# Nanobody variants against a Paenibacillus helix-turn-helix protein

The target is the helix-turn-helix conjugative transposon-like domain-containing protein from Paenibacillus.

Target sequence: MEAEGTRNPEGISHQFVETVKKAQNGDKASMEDILSLFSVDIEYLSKFIMLPREEAIQTLKIELMNIVYQDL

Starting nanobody, numbered sequentially along the chain: EVQLVESGGGLVQPGGSLTLSCAASGSILGILIMAWYRQAPGKKRELVAYITYSGITNYMDSVKGRFTISRDNAKNSVYLQMNSLRAEDTAVYYCAALLFSGGAYGEPHWGQGTLVTVSS

The two are predicted to dock like this:
């Protein structure tokens, strides 16, 4: 069930939502927390990109930041 | 639950064109990468093209100049424009998405596939 623009409250903790809001407002520590939270996922997903490992990871981090700023 | 639904496959003559579409639906936080894979009978599934959230694309060598991938982030949709089709392009085409769906872990999601047959 969606509430006040939240996309998926079933799988999203209130702590995560608050961290996203802070990052959207320019809090750099909150953005670093989001990137760290998904670091294992980013590492796993990097194997599906036809780029050197470090470049693939950097690409996914940038794409995640774009999603945080633009769609969350 | 996330679902990917492909469409647009069919029978086409060599030199012809097709547009494949894939829409992702469900509880999605964001889609980092959308991609097309293909698998011909008896062959391994291979990456055809991908496109990132911000629009960066990459293609396998054999389709460069003939295929164009694009996406519509507002619709969580990806498209593959296939031109100058050859018999070697015959395969089941699969949409894939590398996405976050509200959990701590992302996983690739796959569609069921759409058949493209290039035959005279």
């Amino acid at each position: 069930m969606e509430a006040e623009g939240t996309r998926n409250p079933e799988g999203i903790s209130h702590q995560f939502v608050e961290t996203v809001k802070k990052a959207q407002n320019g809090d750099k520590a909150s953005m670093e927390d989001i990137l760290s939270l998904f670091s294992v996922d980013i590492e796993y997903l990097s194997k599906f990109i036809m780029l050197p490992r470090e470049e693939a990871i950097q690409t996914l981090k940038i794409e995640l930041m774009n999603i945080v700023y633009q769609d969350l | 639950e996330v679902q990917l639904v492909e469409s647009g496959g069919g029978l086409v003559q060599p030199g012809g064109s097709l547009t494949l579409s894939c829409a992702a639906s469900g509880s999605i936080l964001g889609i980092l990468i959308m991609a097309w894979y293909r698998q011909a009978p008896g062959k391994k599934r291979e990456l055809v093209a991908y496109i990132t959230y911000s629009g960066i694309t990459n293609y396998m060598d054999s389709v460069k100049g003939r295929f164009t991938i694009s996406r519509d982030n507002a619709k969580n949709s990806v498209y593959l424009q296939m031109n100058s089709l050859r018999a070697e392009d015959t395969a089941v085409y699969y949409c894939a998405a590398l996405l976050f769906s509200g959990g701590a872990y992302g996983e690739p999601h796959w569609g069921q596939g759409t058949l493209v047959t290039v035959s005279s």

All structures and outcomes here come from computational prediction and scoring of the interface, and none has been confirmed by experiment.

## Step 1: L98F

Binder L98, in CDR3, rests against L45 and F48 on a target helix. What does a larger, aromatic side chain do here?

Computed binding is essentially unchanged, so the starting design remains the incumbent. F98 meets the same partners, and binder S101 gains a hydrogen bond to target D41. Either hydrophobic side chain seems adequate.

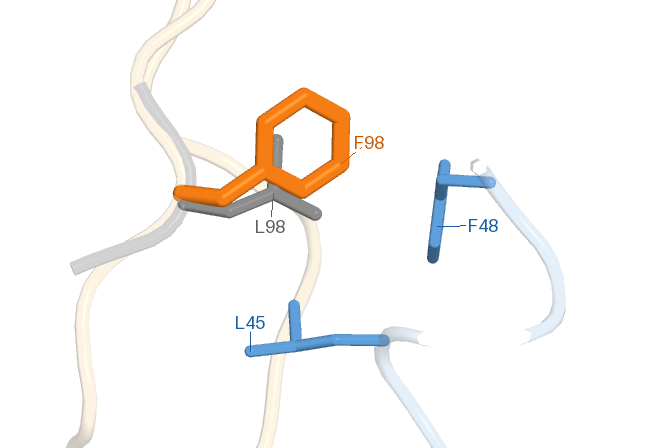
L98F beside target L45 and F48, with the old side chain gray, the new one orange and target residues blue. Only one of the repeated predictions is pictured each time, with dashes for its possible hydrogen bonds; the discussion ignores those that don't recur across predictions.

## Step 2: Y53P and G103A

In CDR2, Y53 lies along target E63, N66, I67, Q70 and D71, hydrogen-bonding to Q70 and D71 and making a backbone hydrogen bond with E63. G103, in CDR3, grazes target F38. How do proline and alanine compare?

The modelled interaction gets weaker, and the incumbent stays. The variant cannot be placed reliably. Proline lacks both the aromatic ring and a backbone NH, a plausible cost, although the alanine may contribute.

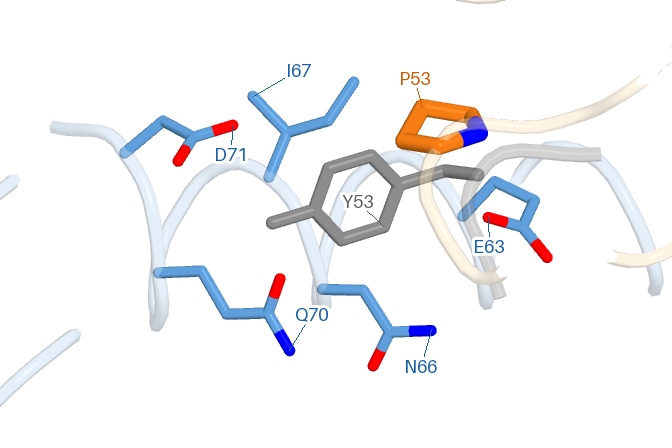
Y53P with target E63, N66, I67, Q70 and D71.

## Step 3: Y53L

Can leucine stand in for binder Y53 along the target helix from E63 to D71?

Computed binding goes down, so tyrosine is retained. No dependable structure emerges, but leucine presumably cannot match the ring's broad surface or the hydroxyl's hydrogen bonding.

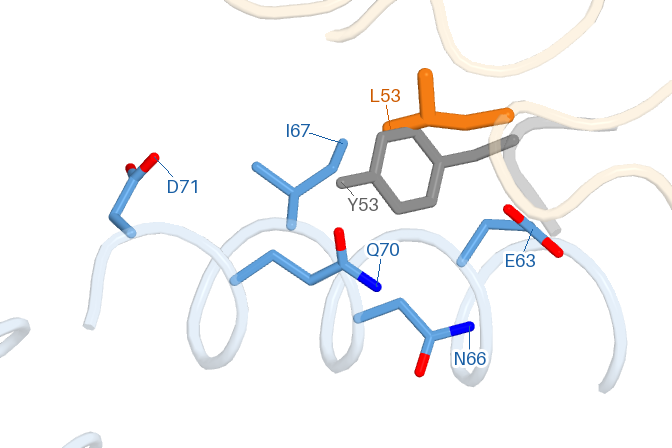
Y53L with target E63, N66, I67, Q70 and D71.

## Step 4: S27K and S54R

S27, in CDR1, has no consistent partner on the target. S54, in CDR2, forms side-chain and backbone hydrogen bonds with target E63. What happens when both become positively charged?

Computed binding goes up, and this variant becomes the incumbent. K27 still has no regular partner. R54 keeps the backbone bond, forms a salt bridge with E63 and lies against target I62, E63 and N66. These contacts suggest a role for arginine, but this step does not separate the two replacements.

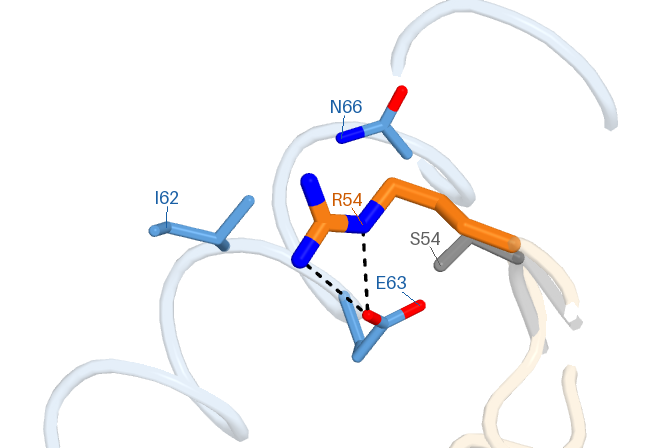
S54R with target I62, E63 and N66.

## Step 5: Y50E and Y53F

In CDR2, Y50 contacts target I49, while Y53 covers the helix bearing target E63 and hydrogen-bonds to D71. What follows from replacing both tyrosines?

The variant is far inferior by the score and is dropped. Its binding geometry is uncertain. Glutamate would put a charge beside nonpolar I49, and phenylalanine lacks the hydroxyl for bonding to D71; either could be responsible.

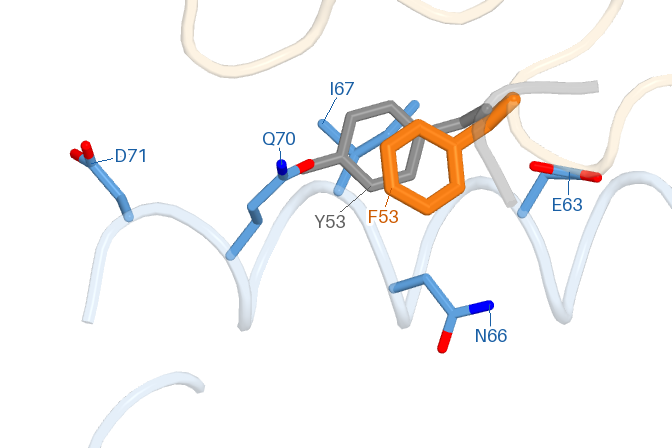
Y53F with target E63, N66, I67, Q70 and D71.

## Step 6: R54K

Binder R54 lies against target I62 and N66 and forms a salt bridge with E63. Is lysine, with the same charge, equivalent?

The modelled interaction gets much weaker, so arginine stays. There is no trustworthy structure to explain the drop, but positive charge alone appears insufficient here.

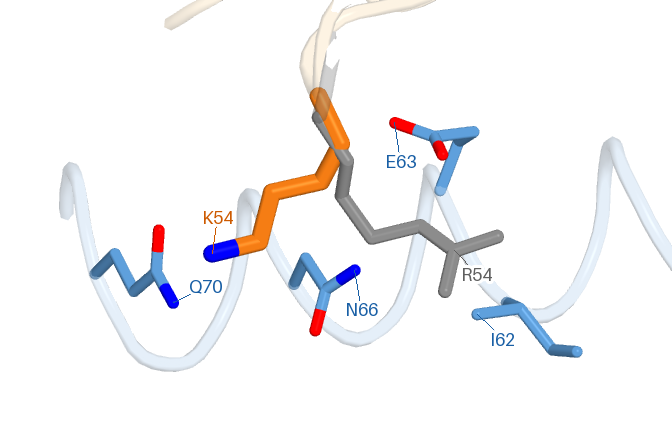
R54K with target I62, E63, N66 and Q70.

## Step 7: P108L

In the incumbent, P108 of CDR3 sits against target Y44 and L45. How does leucine fare on this nonpolar patch?

Computed binding goes down sharply, and the replacement is discarded. The prediction settles on no clear arrangement. Leucine's branched shape may fit poorly, even though its chemistry matches the surface.

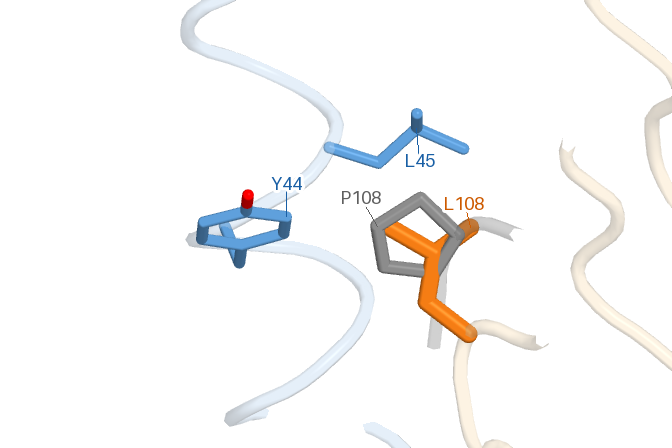
P108L with target Y44 and L45.

## Step 8: I56S

I56, in CDR2, only brushes target E63. Does a small polar residue make a difference?

The variant is inferior by the score, so isoleucine remains. S56 has no persistent target contact. Losing so marginal a contact does not readily explain the result.

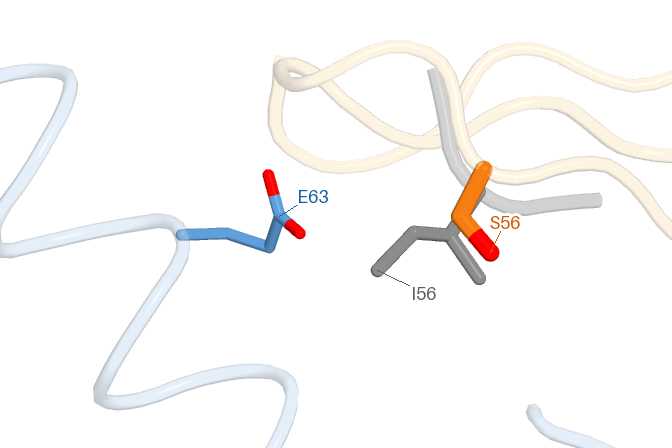
I56S with target E63.

## Step 9: I33E and Y59L

I33, in CDR1, rests on target L60, whereas Y59, in CDR2, makes no regular contact with the target. What is the effect of replacing both?

The modelled interaction gets far weaker, and the incumbent stands. The new contacts cannot be assigned with confidence. Burying glutamate against L60 is a likely penalty, though Y59L could also disturb the nanobody itself.

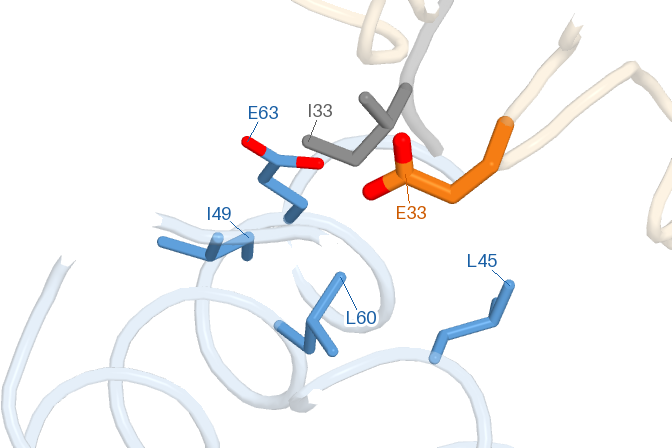
I33E with target L45, I49, L60 and E63.

## Step 10: F100L

F100, in CDR3, meets another aromatic residue, target F38. What happens when it shrinks to leucine?

The modelled interaction gets stronger, and F100L joins the incumbent. L100 keeps the contact with F38 and also reaches target D41. The smaller side chain may settle more easily against this helical surface.

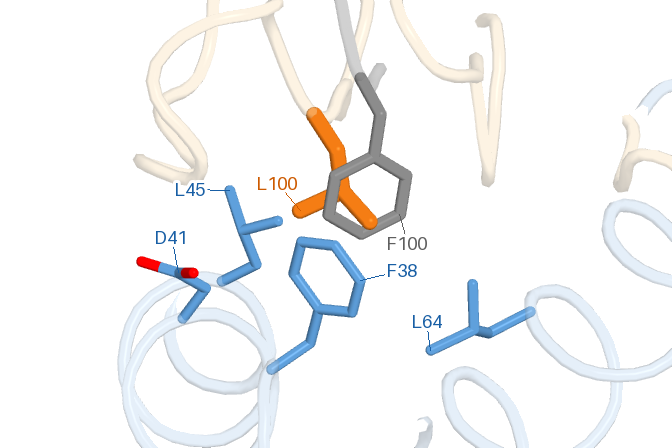
F100L with target F38, D41, L45 and L64.

## Step 11: R54S

Binder R54 still spans target I62, E63 and N66, with its salt bridge to E63. What does a return to serine do, with K27 left in place?

Computed binding stays about level, and the incumbent keeps R54. Serine gives up the packing and salt bridge but makes side-chain and backbone hydrogen bonds with E63. Arginine's extra contacts seem to add little in this background, which cautions against crediting it alone for step 4.

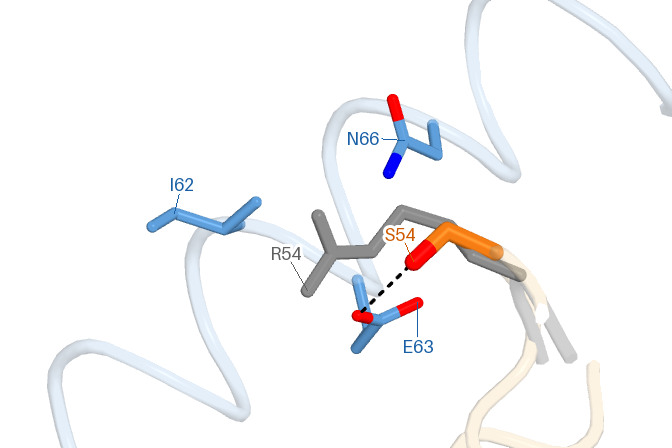
R54S with target I62, E63 and N66.

## Step 12: L29K

L29, in CDR1, contacts target F38 and L72. How does lysine behave in its place?

Computed binding goes down steeply, so leucine is kept. K29 merely skims L72, and binder Y53 loses its packing against target E63. A charged tip probably suits these hydrophobic neighbours poorly, and the disturbance appears to reach CDR2.

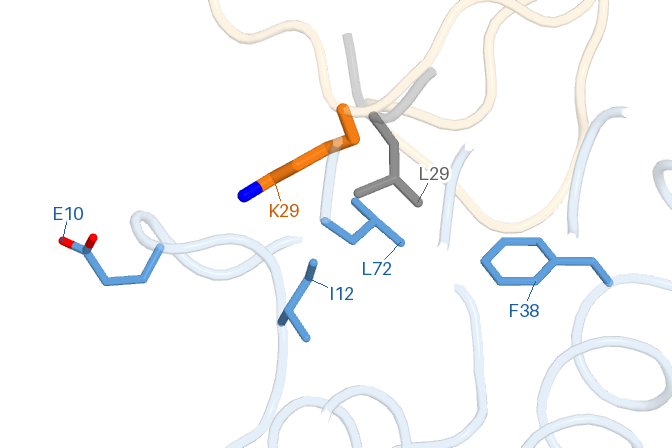
L29K with target E10, I12, F38 and L72.

## Step 13: L32K and Y53Q

L32, in CDR1, nestles among target L60, E63, L64 and I67, and binder Y53 follows the same helix from E63 to D71. What if both become flexible and polar?

By the score, the result is far inferior, and neither replacement is kept. No reliable complex is predicted. Lysine would bring charge into a mostly nonpolar site, while glutamine removes the aromatic surface; their shares of the loss are unknown.

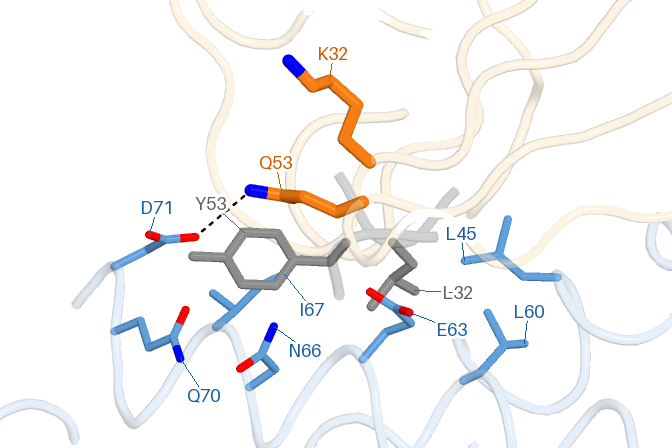
Y53Q and L32K with target L60, E63, N66, I67, Q70 and D71.

## Step 14: P108F

Binder P108 now rests against target F48. How does an aromatic ring compare?

The variant is superior by the score and becomes the incumbent. F108 still contacts F48. Elsewhere, binder A104 gains a backbone hydrogen bond to target R7 and contact with F38, while binder L29 trades target L72 for I12. Since leucine fares badly in step 7, the gain may reflect the flat ring or an adjustment of CDR3 more than hydrophobicity itself.

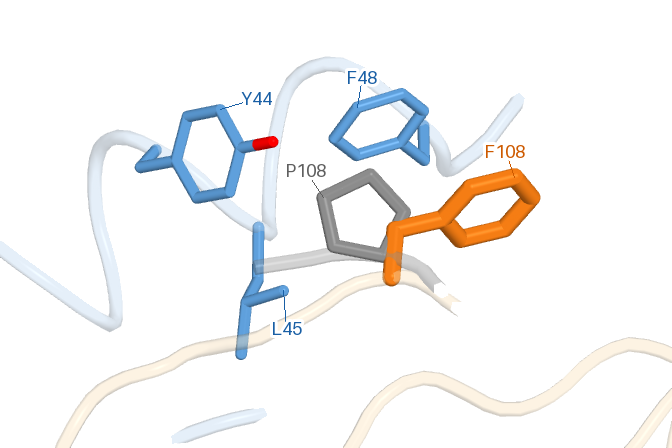
P108F with target Y44, L45 and F48.

## Step 15: Y53R

Binder Y53 stretches between two acidic target residues, E63 and D71, also covering N66, I67 and Q70. What does arginine make of this site?

The modelled interaction gets much weaker, and tyrosine stays. R53 keeps the backbone bond to E63, hydrogen-bonds to N66 and forms a salt bridge with D71, but the ring's packing is gone. Binder L29 regains target L72, and binder Y37 hydrogen-bonds to the backbone of target F48. These additions apparently cannot make up for the lost fit along the helix.

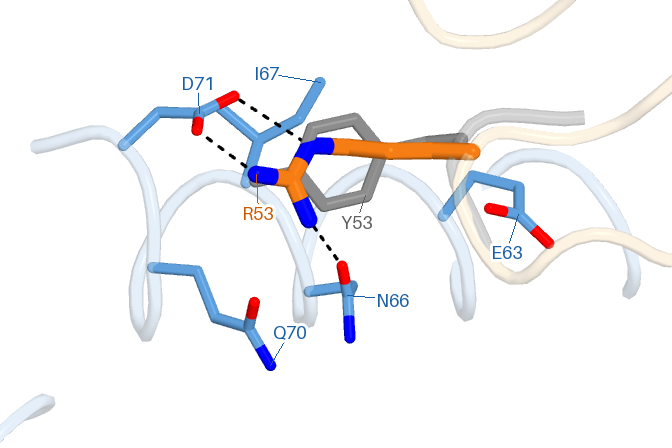
Y53R with target E63, N66, I67, Q70 and D71.

## Step 16: R54V

Binder R54 pairs with target E63 and leans on I62 and N66. How does a compact hydrophobic residue do?

Computed binding goes down a long way, leaving the incumbent in place. The variant's placement is unresolved. Unlike arginine and serine, valine has no side-chain donor for E63, although the lysine result shows that having one is not enough.

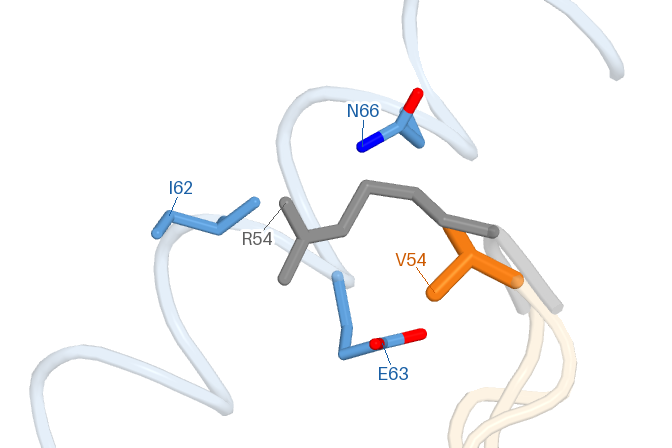
R54V with target I62, E63 and N66.

## Step 17: A104L

A104, in CDR3, touches target R7 and F38 and has a backbone hydrogen bond to R7. What comes of enlarging it to leucine?

Computed binding goes up, and A104L enters the incumbent. L104 gives up R7 and lies against target I12, F16 and F38, while binder L29 recovers contact with target L72. Covering this hydrophobic cluster probably outweighs the lost hydrogen bond.

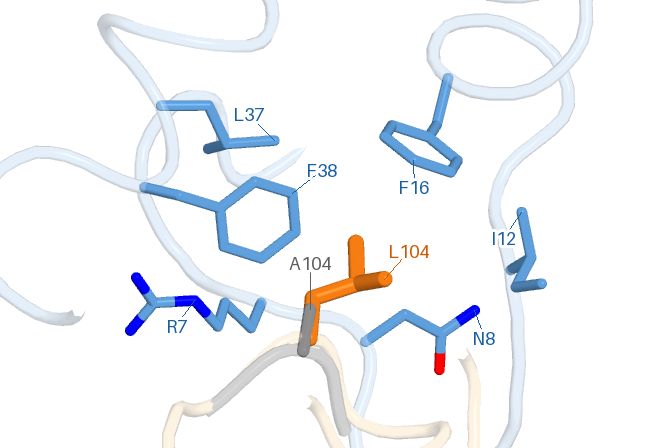
A104L with target R7, I12, F16 and F38.

## Step 18: L100F and L104P

Binder L100 and L104 share target F38, and L104 also reaches I12 and F16. What happens with phenylalanine and proline in their places?

The pair is far inferior by the score and is set aside. The binder shifts on the target: F100 meets F16, F38 and L64, while P104 only grazes L37 and F38. Binder N58 and F108 gain target M50 and L45, respectively, but binder L32, Y53 and L98 lose target L60, Q70 and F48. A reshaped CDR3 may unsettle the whole interface, through either replacement or both.

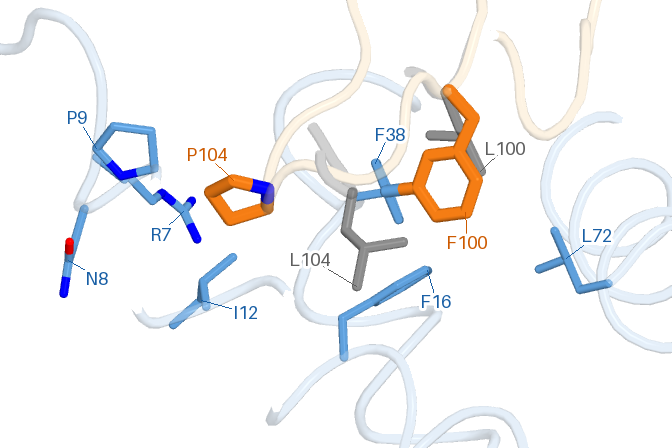
L104P and L100F near target I12, F16 and F38, with the old binder laid onto the new pose.

## Step 19: L104E and Y105T

Binder L104 covers target I12, F16 and F38, and its CDR3 neighbour Y105 lies against target R7. How do glutamate and threonine compare?

The modelled interaction gets far weaker, so the incumbent is unchanged. Both new residues make only glancing contact with target D41. Uncovering the hydrophobic cluster, bringing like charges together and losing the contact with R7 could each contribute.

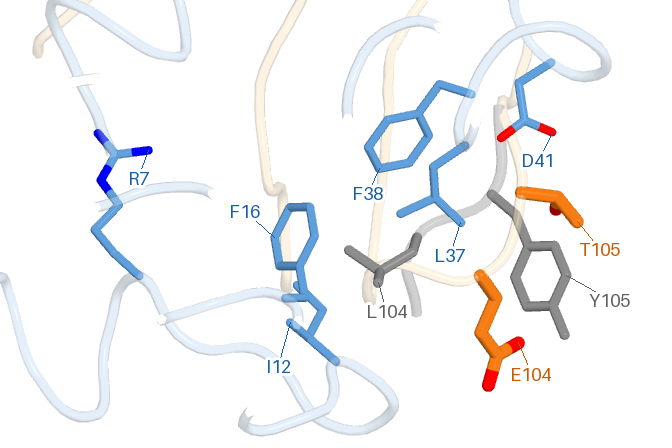
L104E and Y105T with target R7, I12, F16, F38 and D41.

## The final design

The best design comes from step 17 and carries S27K, S54R, F100L, A104L and P108F. It is far superior to the start by the score, and its interface is predicted with confidence.

Final sequence: EVQLVESGGGLVQPGGSLTLSCAASGKILGILIMAWYRQAPGKKRELVAYITYRGITNYMDSVKGRFTISRDNAKNSVYLQMNSLRAEDTAVYYCAALLLSGGLYGEFHWGQGTLVTVSS

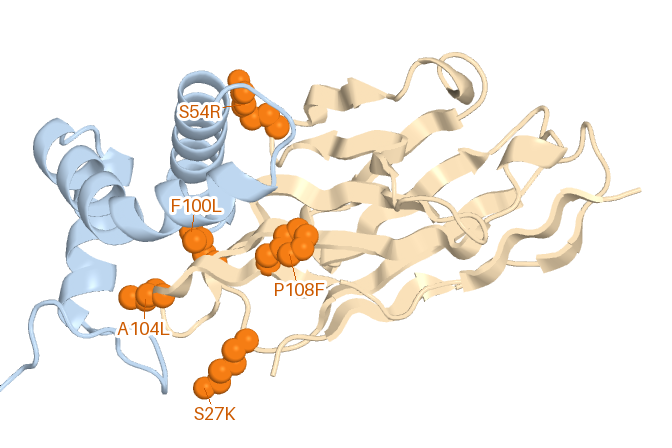
The final complex, with the target pale blue, the binder pale orange and side chains that differ from the start as orange spheres.

## What this target wants from a binder

The predictions favor well-fitted hydrophobic side chains in CDR3: leucine at 100 against target F38, leucine at 104 against I12, F16 and F38, and phenylalanine at 108 against F48. Binder position 98 accepts leucine or phenylalanine beside target L45 and F48.

In CDR1, they favor keeping L29 near target F16 and L72, with L32 and I33 around target L60. The evidence is firmest for L29, since the other two change only in paired replacements.

In CDR2, they favor tyrosine at 53, lying along the target helix from E63 to D71, and arginine or serine at 54 to bond with E63. Isoleucine is preferred to serine at 56, for reasons the contacts leave unclear.

The predictions argue against charges on the nonpolar patches and against trading the Y53 ring for a salt bridge. They also warn against choosing by chemical class alone: at binder position 54 both lysine and valine fare poorly, and so does leucine at 108.